# A nanobody against a Caulobacter helix-turn-helix protein

Our target was a helix-turn-helix domain-containing protein from Caulobacter.

Target sequence: MTSRLPGILGEIEDVAGTEAALQLARERGGTEMKFSGRPGGALARIVGDTAAAKITELLGTEKYCIPMATVRGERARREAAAQLVAKGFSTAKAALTVGVHQRTVERLRSPSKPMSKEPKLPGFDD

Starting nanobody: DVQLQASGGGSVQAGGSLRLSCVASQNIFSGHLAGWYRQVPGSQRERVALIHGRRTNYAGSVEGRFTISRDNAKNSIYLQMNNLKPEDSAVYYCRAISWHDYWGQGTQVTVSS

Structure prediction before any mutation:
């Protein structure tokens, strides 16, 4: 029993395989993307024509948020977020990096943790 | 900080019906993929039904018997389960998928012969 990839990537893995899900995260992680099942379309160029058709059969052609992170399992993602915050990453950046909601990271953060003075990494807005 | 609360489970005889509800603390269902999953101890969690916009998708084992629906005014999704069978017994979880993966706490459905 393998822990799932986060969010939509887990659903994609179920129908199109691990490689397709990871490639999509690599190419489009952190963005919103409208899916298309057509050969040669944006999704198909990333995952292949067959995978794109299987994905859209399940999910349709709606817009989806593509996670950046591929850490499996909700507990592991929360632990990774806590480690990033402990190293001084902002809660927003930690959340985006590991694929959890920022407020989940805020709840994991110790209330006594001081704001880090280290430069924050640039990141996407949530 | 979206929380999902699942309810409506219970015990019912085979052939019976139940309606599951899932209420979100914020408006998450109207613009995002949502659904119901179920899990029997020792097995992987399986997809039961999905809804996004007007599109629905059902597992083959429940198609024709289960109906997913959404009420945006109540921040809720539902699963109407008809003609229940013992193999439908499981913990049912609602889910919403946006940038983040939100799961309800689960509600037990038990169908006896």
């Amino acid at each position: 029993m393998t822990s799932r990839l986060p969010g939509i990537l887990g659903e994609i893995e179920d129908v199109a395989g691990t490689e397709a899900a990871l490639q999509l995260a690599r190419e489009r992680g952190g963005t919103e993307m409208k899916f298309s099942g057509r050969p040669g379309g944006a999704l198909a160029r990333i995952v292949g024509d067959t995978a794109a058709a299987k994905i859209t059969e399940l999910l349709g052609t709606e817009k989806y948020c593509i996670p950046m992170a591929t850490v499996r399992g909700e507990r592991a993602r929360r632990e990774a977020a806590a480690q990033l915050v402990a190293k001084g990453f902002s809660t927003a950046k930690a959340a985006l990096t590991v694929g959890v909601h920022q407020r989940t990271v805020e709840r994991l953060r110790s209330p006594s943790k001081p704001m880090s003075k280290e430069p924050k990494l640039p990141g996407f807005d949530d | 900080d979206v929380q999902l609360q699942a309810s409506g489970g219970g015990s019912v005889q085979a052939g019976g019906s139940l309606r599951l509800s899932c209420v979100a603390s914020q408006n998450i269902f109207s613009g995002h993929l949502a659904g119901w999953y179920r899990q029997v101890p020792g097995s992987q969690r399986e997809r039961v039904a999905l809804i996004h916009g007007r599109r629905t998708n059902y597992a083959g084992s429940v198609e024709g018997r289960f109906t997913i629906s959404r009420d945006n005014a109540k921040n809720s999704i539902y699963l109407q389960m008809n003609n229940l069978k013992p193999e439908d017994s499981a913990v049912y979880y609602c889910r919403a998928i946006s940038w983040h993966d939100y799961w309800g706490q689960g509600t037990q459905v038990t169908v006896s012969s």

Every structure and binding outcome here was predicted by computer rather than measured.

## CDR2 and its neighbouring loops

The first mutant carried binder substitutions L33W and R55H, numbered sequentially along the chain. L33, in CDR1, had touched target Y64, while R55, in CDR2, met target G60 and hydrogen-bonded to the backbone of E57. Think of this pair as neutral for predicted binding, so the starting design remained our baseline, the best design so far. W33 reached target I8, E11 and L59 as well as Y64, and H55 bonded to the target backbone at L58 and G60. Binder D101 lost its hydrogen bond to target G7, perhaps offsetting those gains.

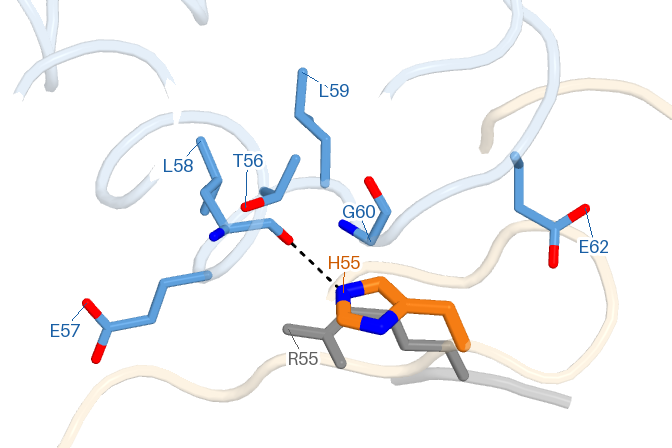
R55H beside target E57 through G60, with the old side chain gray, the new one orange and target residues blue. In every panel, a dashed line is a polar contact in that particular model; the text counts only contacts that most of the models share.

Next came H52K and S98T. Binder H52 had rested against target E62 and Y64, and S98, in CDR3, grazed target C65. Following these substitutions, the target was predicted to be bound about as well as before, and the baseline stayed. K52 kept both neighbours and added a hydrogen bond to the backbone of target K63, while T98 remained peripheral. Apparently each did much the same job as its predecessor.

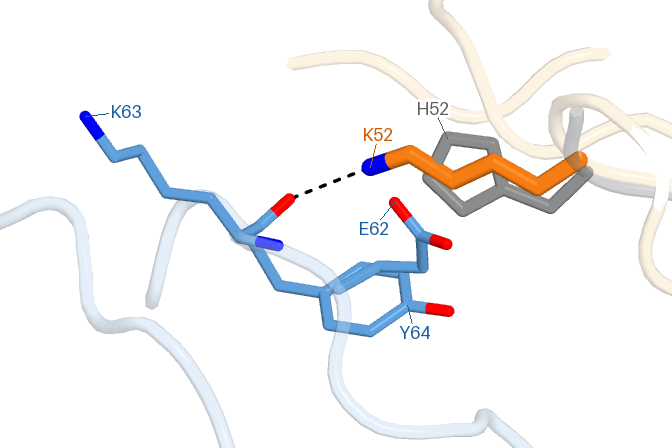
H52K with target E62, K63 and Y64.

W99E replaced a CDR3 tryptophan that lay across target G30, T31 and C65. Versus the baseline, this mutant was predicted to bind worse. Glutamate retained only the C65 contact, and binder H52 and I97 lost touch with target Y64 and G7, respectively. A broad ring probably covered these strands better than a small, charged side chain could.

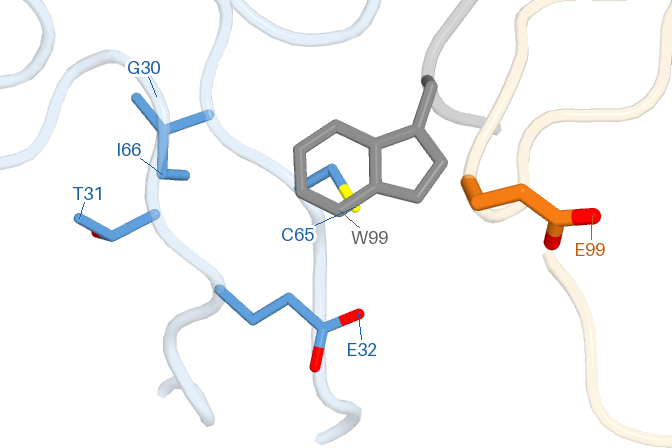
W99E near target G30, T31 and C65.

L50Y and H52F both changed CDR2, where L50 had touched target L58 and H52 had met target E62 and Y64. With this pair, the binder was predicted to engage the target far less readily. No reliable arrangement of the complex emerged, so there were no contacts to tell us which substitution mattered.

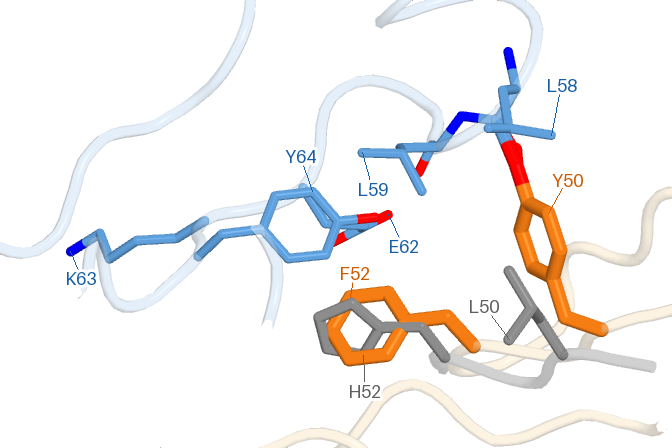
L50Y and H52F with target L58, E62 and Y64.

## Around target G7 and G60

We turn to H32S and I97L. Binder H32, in CDR1, had no lasting target contact, while I97, in CDR3, sat against target G7. In comparison to the baseline, this mutant showed a gain in predicted affinity, and both substitutions were carried forward. L97 reached target I8 as well as G7, while S32 still had no steady partner. The added hydrophobic contact may have helped, but so might an indirect effect of serine on its loop.

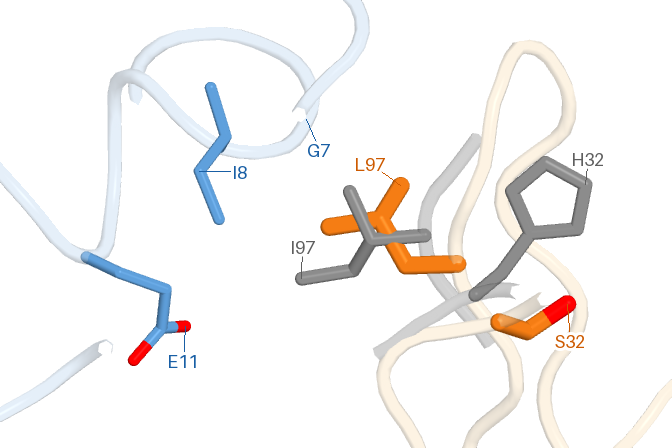
I97L and H32S, shown with target G7, I8 and E11.

On that background came R55Q and R95H. Binder R55 had run along target E57 through G60, bonding to the backbone, and R95, in CDR3, formed a salt bridge with target E11 close to target R4. Think of these substitutions as a large downgrade to modelled binding. The binder could not be placed with confidence. Losing the salt bridge was a plausible cause, though neither change was tested alone.

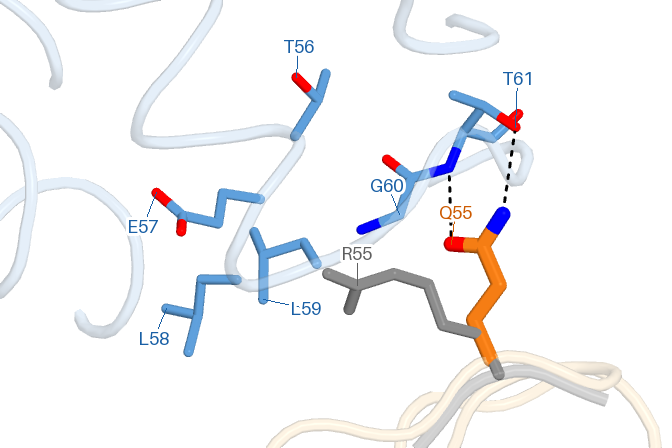
R55Q with the target stretch from T56 to T61.

R55F and D101W changed that same CDR2 arginine and a CDR3 aspartate that only brushed target G7. Following this pair, the target was expected to be bound better, and the mutant became the baseline. The binder shifted, with F55 lying against target L58, L59 and G60, and W101 covering target P6, G7, P67 and G99. Binder L33 also gained target I8 and L59. Aromatic rings suit the nonpolar surfaces of leucine and proline and the exposed backbone at glycine, so either substitution could have contributed.

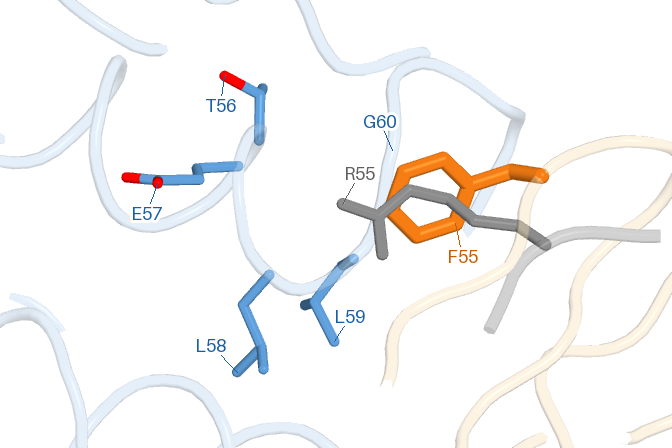
R55F beside target L58, L59 and G60.

## Position 50 and the end of CDR3

The next mutant combined L50V and H100Y. Binder L50 had leaned on target L58, whereas H100 scarcely reached target L96. Versus the baseline, it bound far worse in the prediction. Y100 found target V100 and H101, but V50 almost lost target L58, and binder R47 lost it too. Shortening the leucine may have loosened that patch, although the tyrosine could also have been responsible.

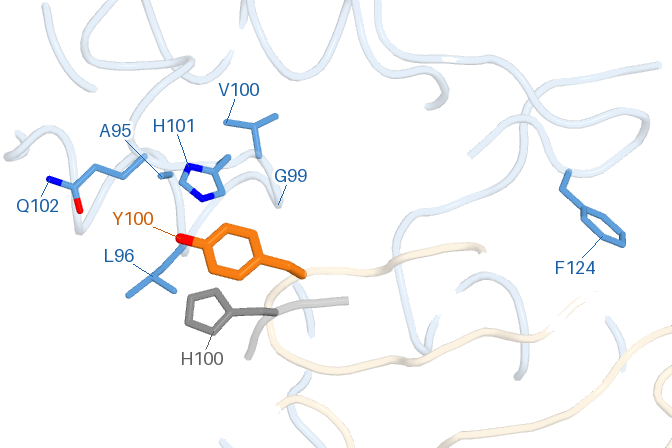
H100Y near target L96, V100 and H101.

L50F and Y102E altered the same leucine beside target L58, along with a CDR3 tyrosine that then had no steady partner. So modified, the binder was predicted to take hold of the target much less readily. F50 touched target E11, L58 and L59, and E102 made no lasting contact. The binder moved, and its framework R47 lost salt bridges to target E11 and D14, possibly a costly exchange.

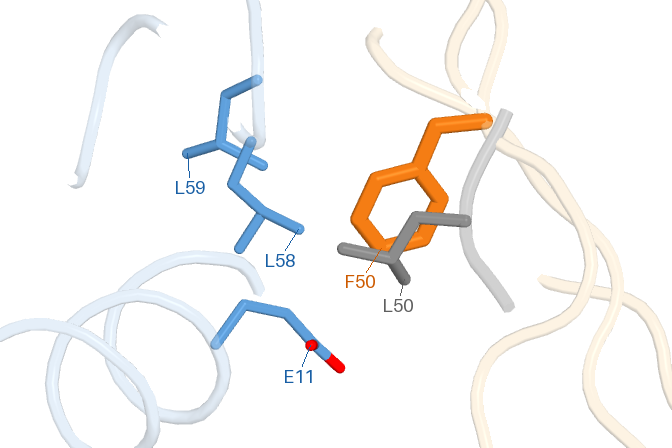
L50F with target E11, L58 and L59.

What about Y102E alone, replacing that apparently idle tyrosine? Compared with the baseline, the binder carrying it showed a large loss of computed affinity. E102 formed a salt bridge with target R78 but also lay against the acidic E74, and binder W103 lost target F124. Perhaps the new charge favored a less useful local arrangement. Since this substitution sufficed to do harm, we could not pin the previous result on L50F.

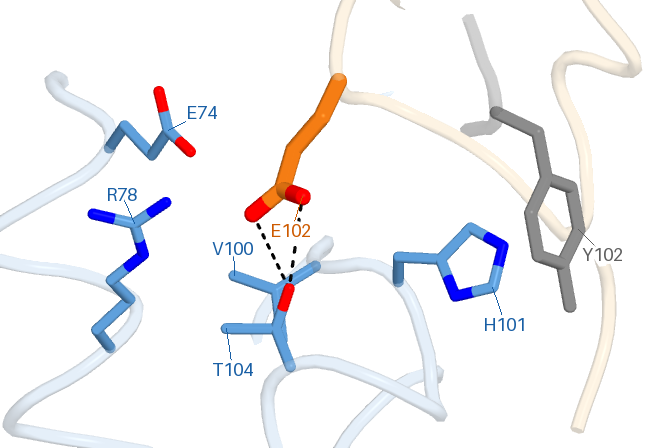
Y102E near target E74 and R78, with the old binder laid onto the new pose.

## Along the target's helices and strands

Then came F55W and W99R. Binder F55 had covered target L58 through G60, and W99 had covered target G30, T31 and C65. Think of this combination as a steep downgrade to predicted binding. It gave no dependable complex to inspect. The result was consistent with the earlier cost of replacing W99, though the bulkier ring at 55 may have contributed.

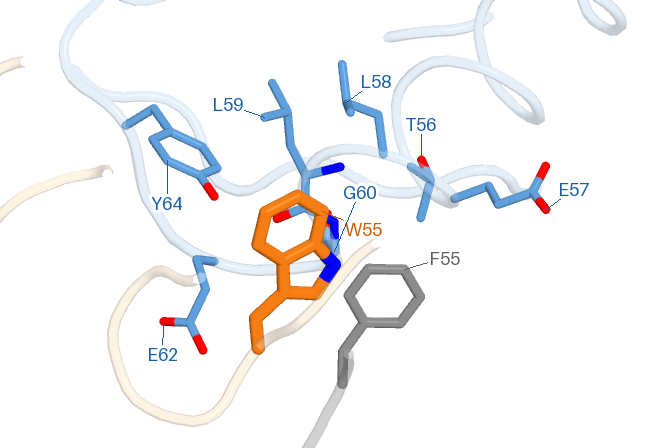
F55W with target L58, L59 and G60.

L97I restored the original isoleucine where leucine now touched target G7 and E11. Following this substitution, the target was predicted to be bound better, giving us a new baseline. I97 kept both contacts and added target I8, which leucine had lost when the binder shifted. Isoleucine branches closer to the backbone, and that shape seemingly fitted the new arrangement. Notice that belonging to a successful pair had not made leucine the lasting choice.

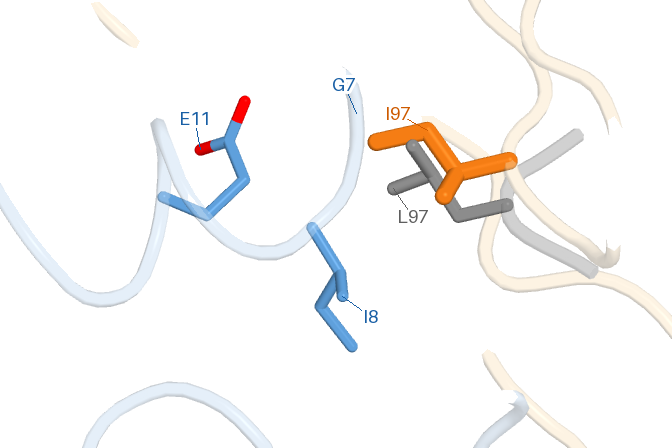
L97I beside target G7, I8 and E11.

H52Y and R95K followed. Binder H52 had touched target E62 and Y64 and bonded to the K63 backbone. R95 by now formed salt bridges with both target E11 and D126, also bonding to the latter's backbone. Versus the baseline, this mutant was expected to bind far worse. Y52 preserved the histidine's contacts, but K95 kept E11 while losing D126, and the binder shifted. Lysine probably could not span both acids as arginine's broad, forked tip had, although the tyrosine's part remained uncertain.

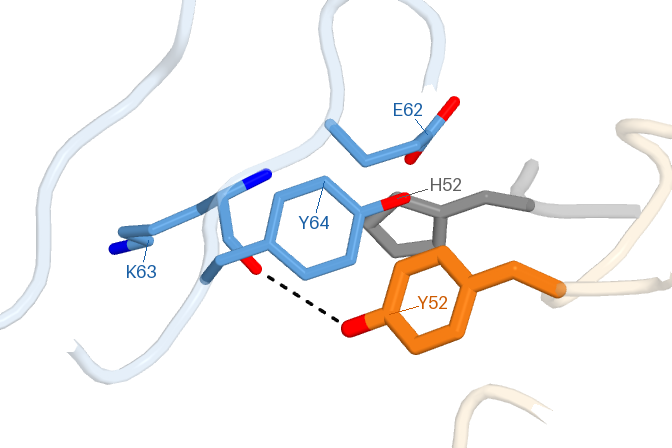
H52Y with target E62, K63 and Y64.

F55L and R95W replaced the ring on target L58 through G60 and the arginine linking target E11 and D126. With these in place, the modelled binder engaged the target far less readily. L55 lost target L58, and W95 found no stable partner. Framework contacts with target G123 and F124 also disappeared, suggesting that removing the positive charge helped release the target's tail.

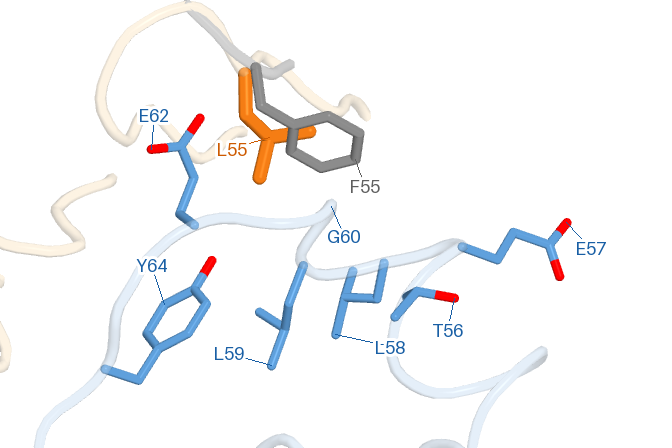
F55L near target L58, L59 and G60.

I97Y and W99H both fell in CDR3. I97 had nestled against target G7, I8 and E11, and W99 spanned target G30 through E32 and C65. Relative to the baseline, the mutant showed a severe loss of predicted affinity. Its placement was unresolved, so crowding at 97 and reduced coverage at 99 were only possibilities.

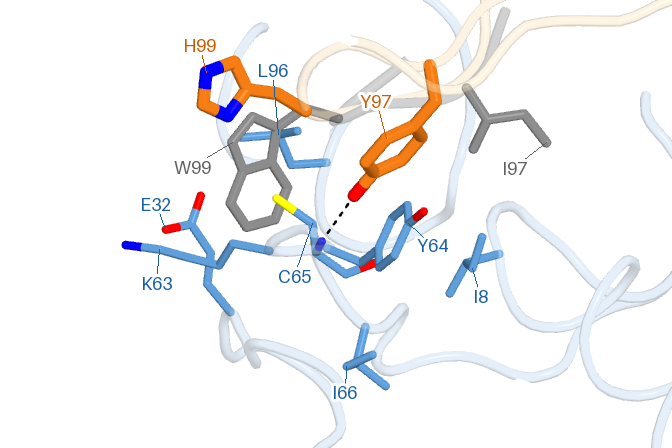
I97Y and W99H with target I8, E32 and C65.

H52Y appeared again, now with S98V. The histidine had contacted target E62 through Y64, and the serine had skimmed target C65. Think of this pair as a major downgrade to expected binding. No trustworthy binding geometry emerged to explain it. Both mutants containing Y52 had fared badly, which cast suspicion on that tyrosine without isolating it.

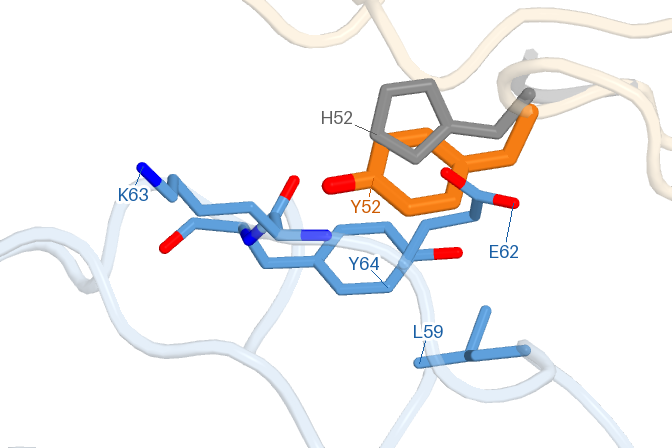
H52Y near target E62 through Y64, with the variant laid onto the earlier design's pose.

Next were L33K and F55V. Binder L33 had sat among target I8, L59 and Y64, with F55 nearby on target L58 through G60. Against the baseline, this mutant was computed to bind far worse. The complex could not be modelled reliably, but burying a charge among hydrophobic residues and shrinking a neighbouring contact were both plausible penalties.

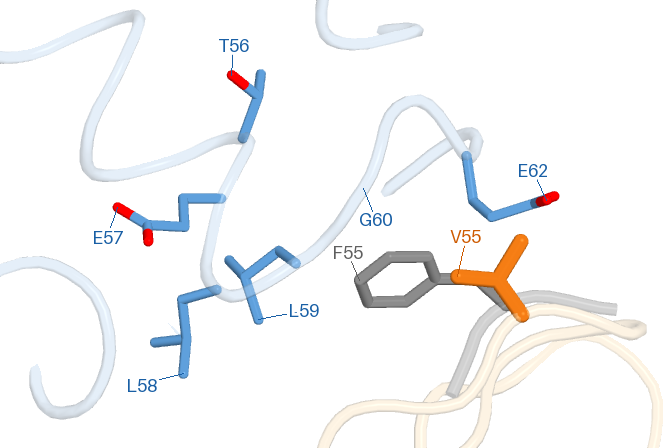
F55V near target L58 through G60, with the variant laid onto the earlier design's pose.

## CDR3 beside target H101

Y102F removed just the hydroxyl from binder Y102, which in this baseline rested on target H101. So changed, the binder was predicted to bind far less readily. It shifted, F102 had no steady contact, and binder D1 lost its hydrogen bond to target H101. The hydroxyl seemed to matter, though the contacts did not reveal why.

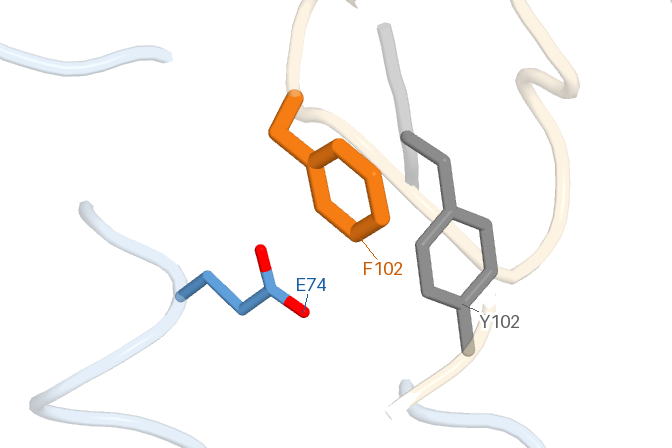
Y102F with target E74, the old binder laid onto the new pose.

Y102E exchanged that same ring on target H101 for an acid. In comparison to the baseline, this mutant showed a large drop in predicted affinity. E102 again met target E74 and formed a salt bridge with R78, while the binder moved and its D1 let go of target H101. The new salt bridge apparently could not repay the disruption elsewhere.

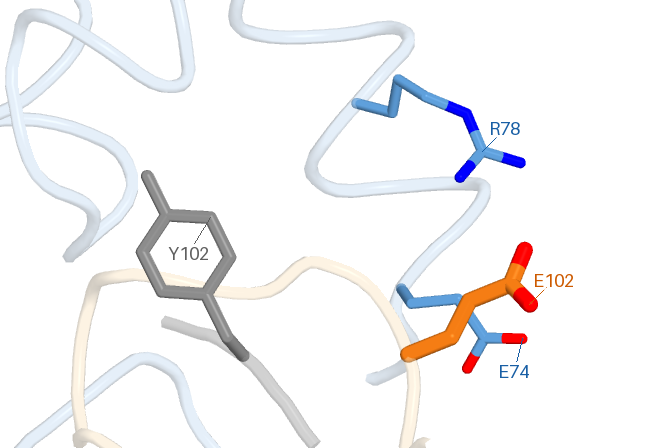
Y102E with target E74 and R78, the old binder laid onto the new pose.

## The interface as a whole

The best design overall was the baseline reached with L97I. It differed from the start by H32S, R55F and D101W, and was predicted to bind far better, with a confidently modelled interface.

Final nanobody: DVQLQASGGGSVQAGGSLRLSCVASQNIFSGSLAGWYRQVPGSQRERVALIHGRFTNYAGSVEGRFTISRDNAKNSIYLQMNNLKPEDSAVYYCRAISWHWYWGQGTQVTVSS

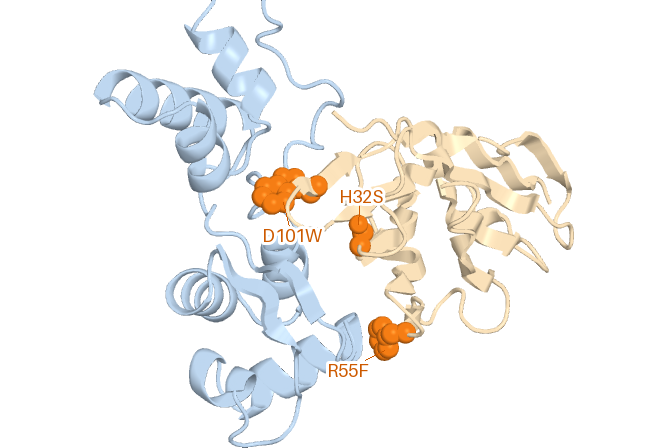
The final complex, with the target pale blue, the binder pale orange and the side chains changed by H32S, R55F and D101W as orange spheres.

So what did this target want? The predictions favored nonpolar coverage of target I8, L58 and L59, supplied by binder L33, L50, F55 and I97, with isoleucine preferred to leucine at 97 in the final setting. They favored broad rings in CDR3: W99 over target G30 through E32 and C65, and W101 over the target's prolines and glycines, although W101 and F55 shared their credit.

Around those contacts, the predictions favored keeping binder R47 paired with target E11 and D14, R95 with target E11 and D126, and Y102 against target H101. Framework Y37 bonded to target E11, while R45, Y93 and W103 held the target's tail. Binder position 52 accepted histidine or, in an early mutant, lysine.

The clearest things to avoid, each tested alone, were glutamate at binder position 99 and glutamate or phenylalanine at 102. The predictions also disfavored replacing L50 or R95, putting lysine at 33, and enlarging the ring at 52, though that evidence came only from paired substitutions.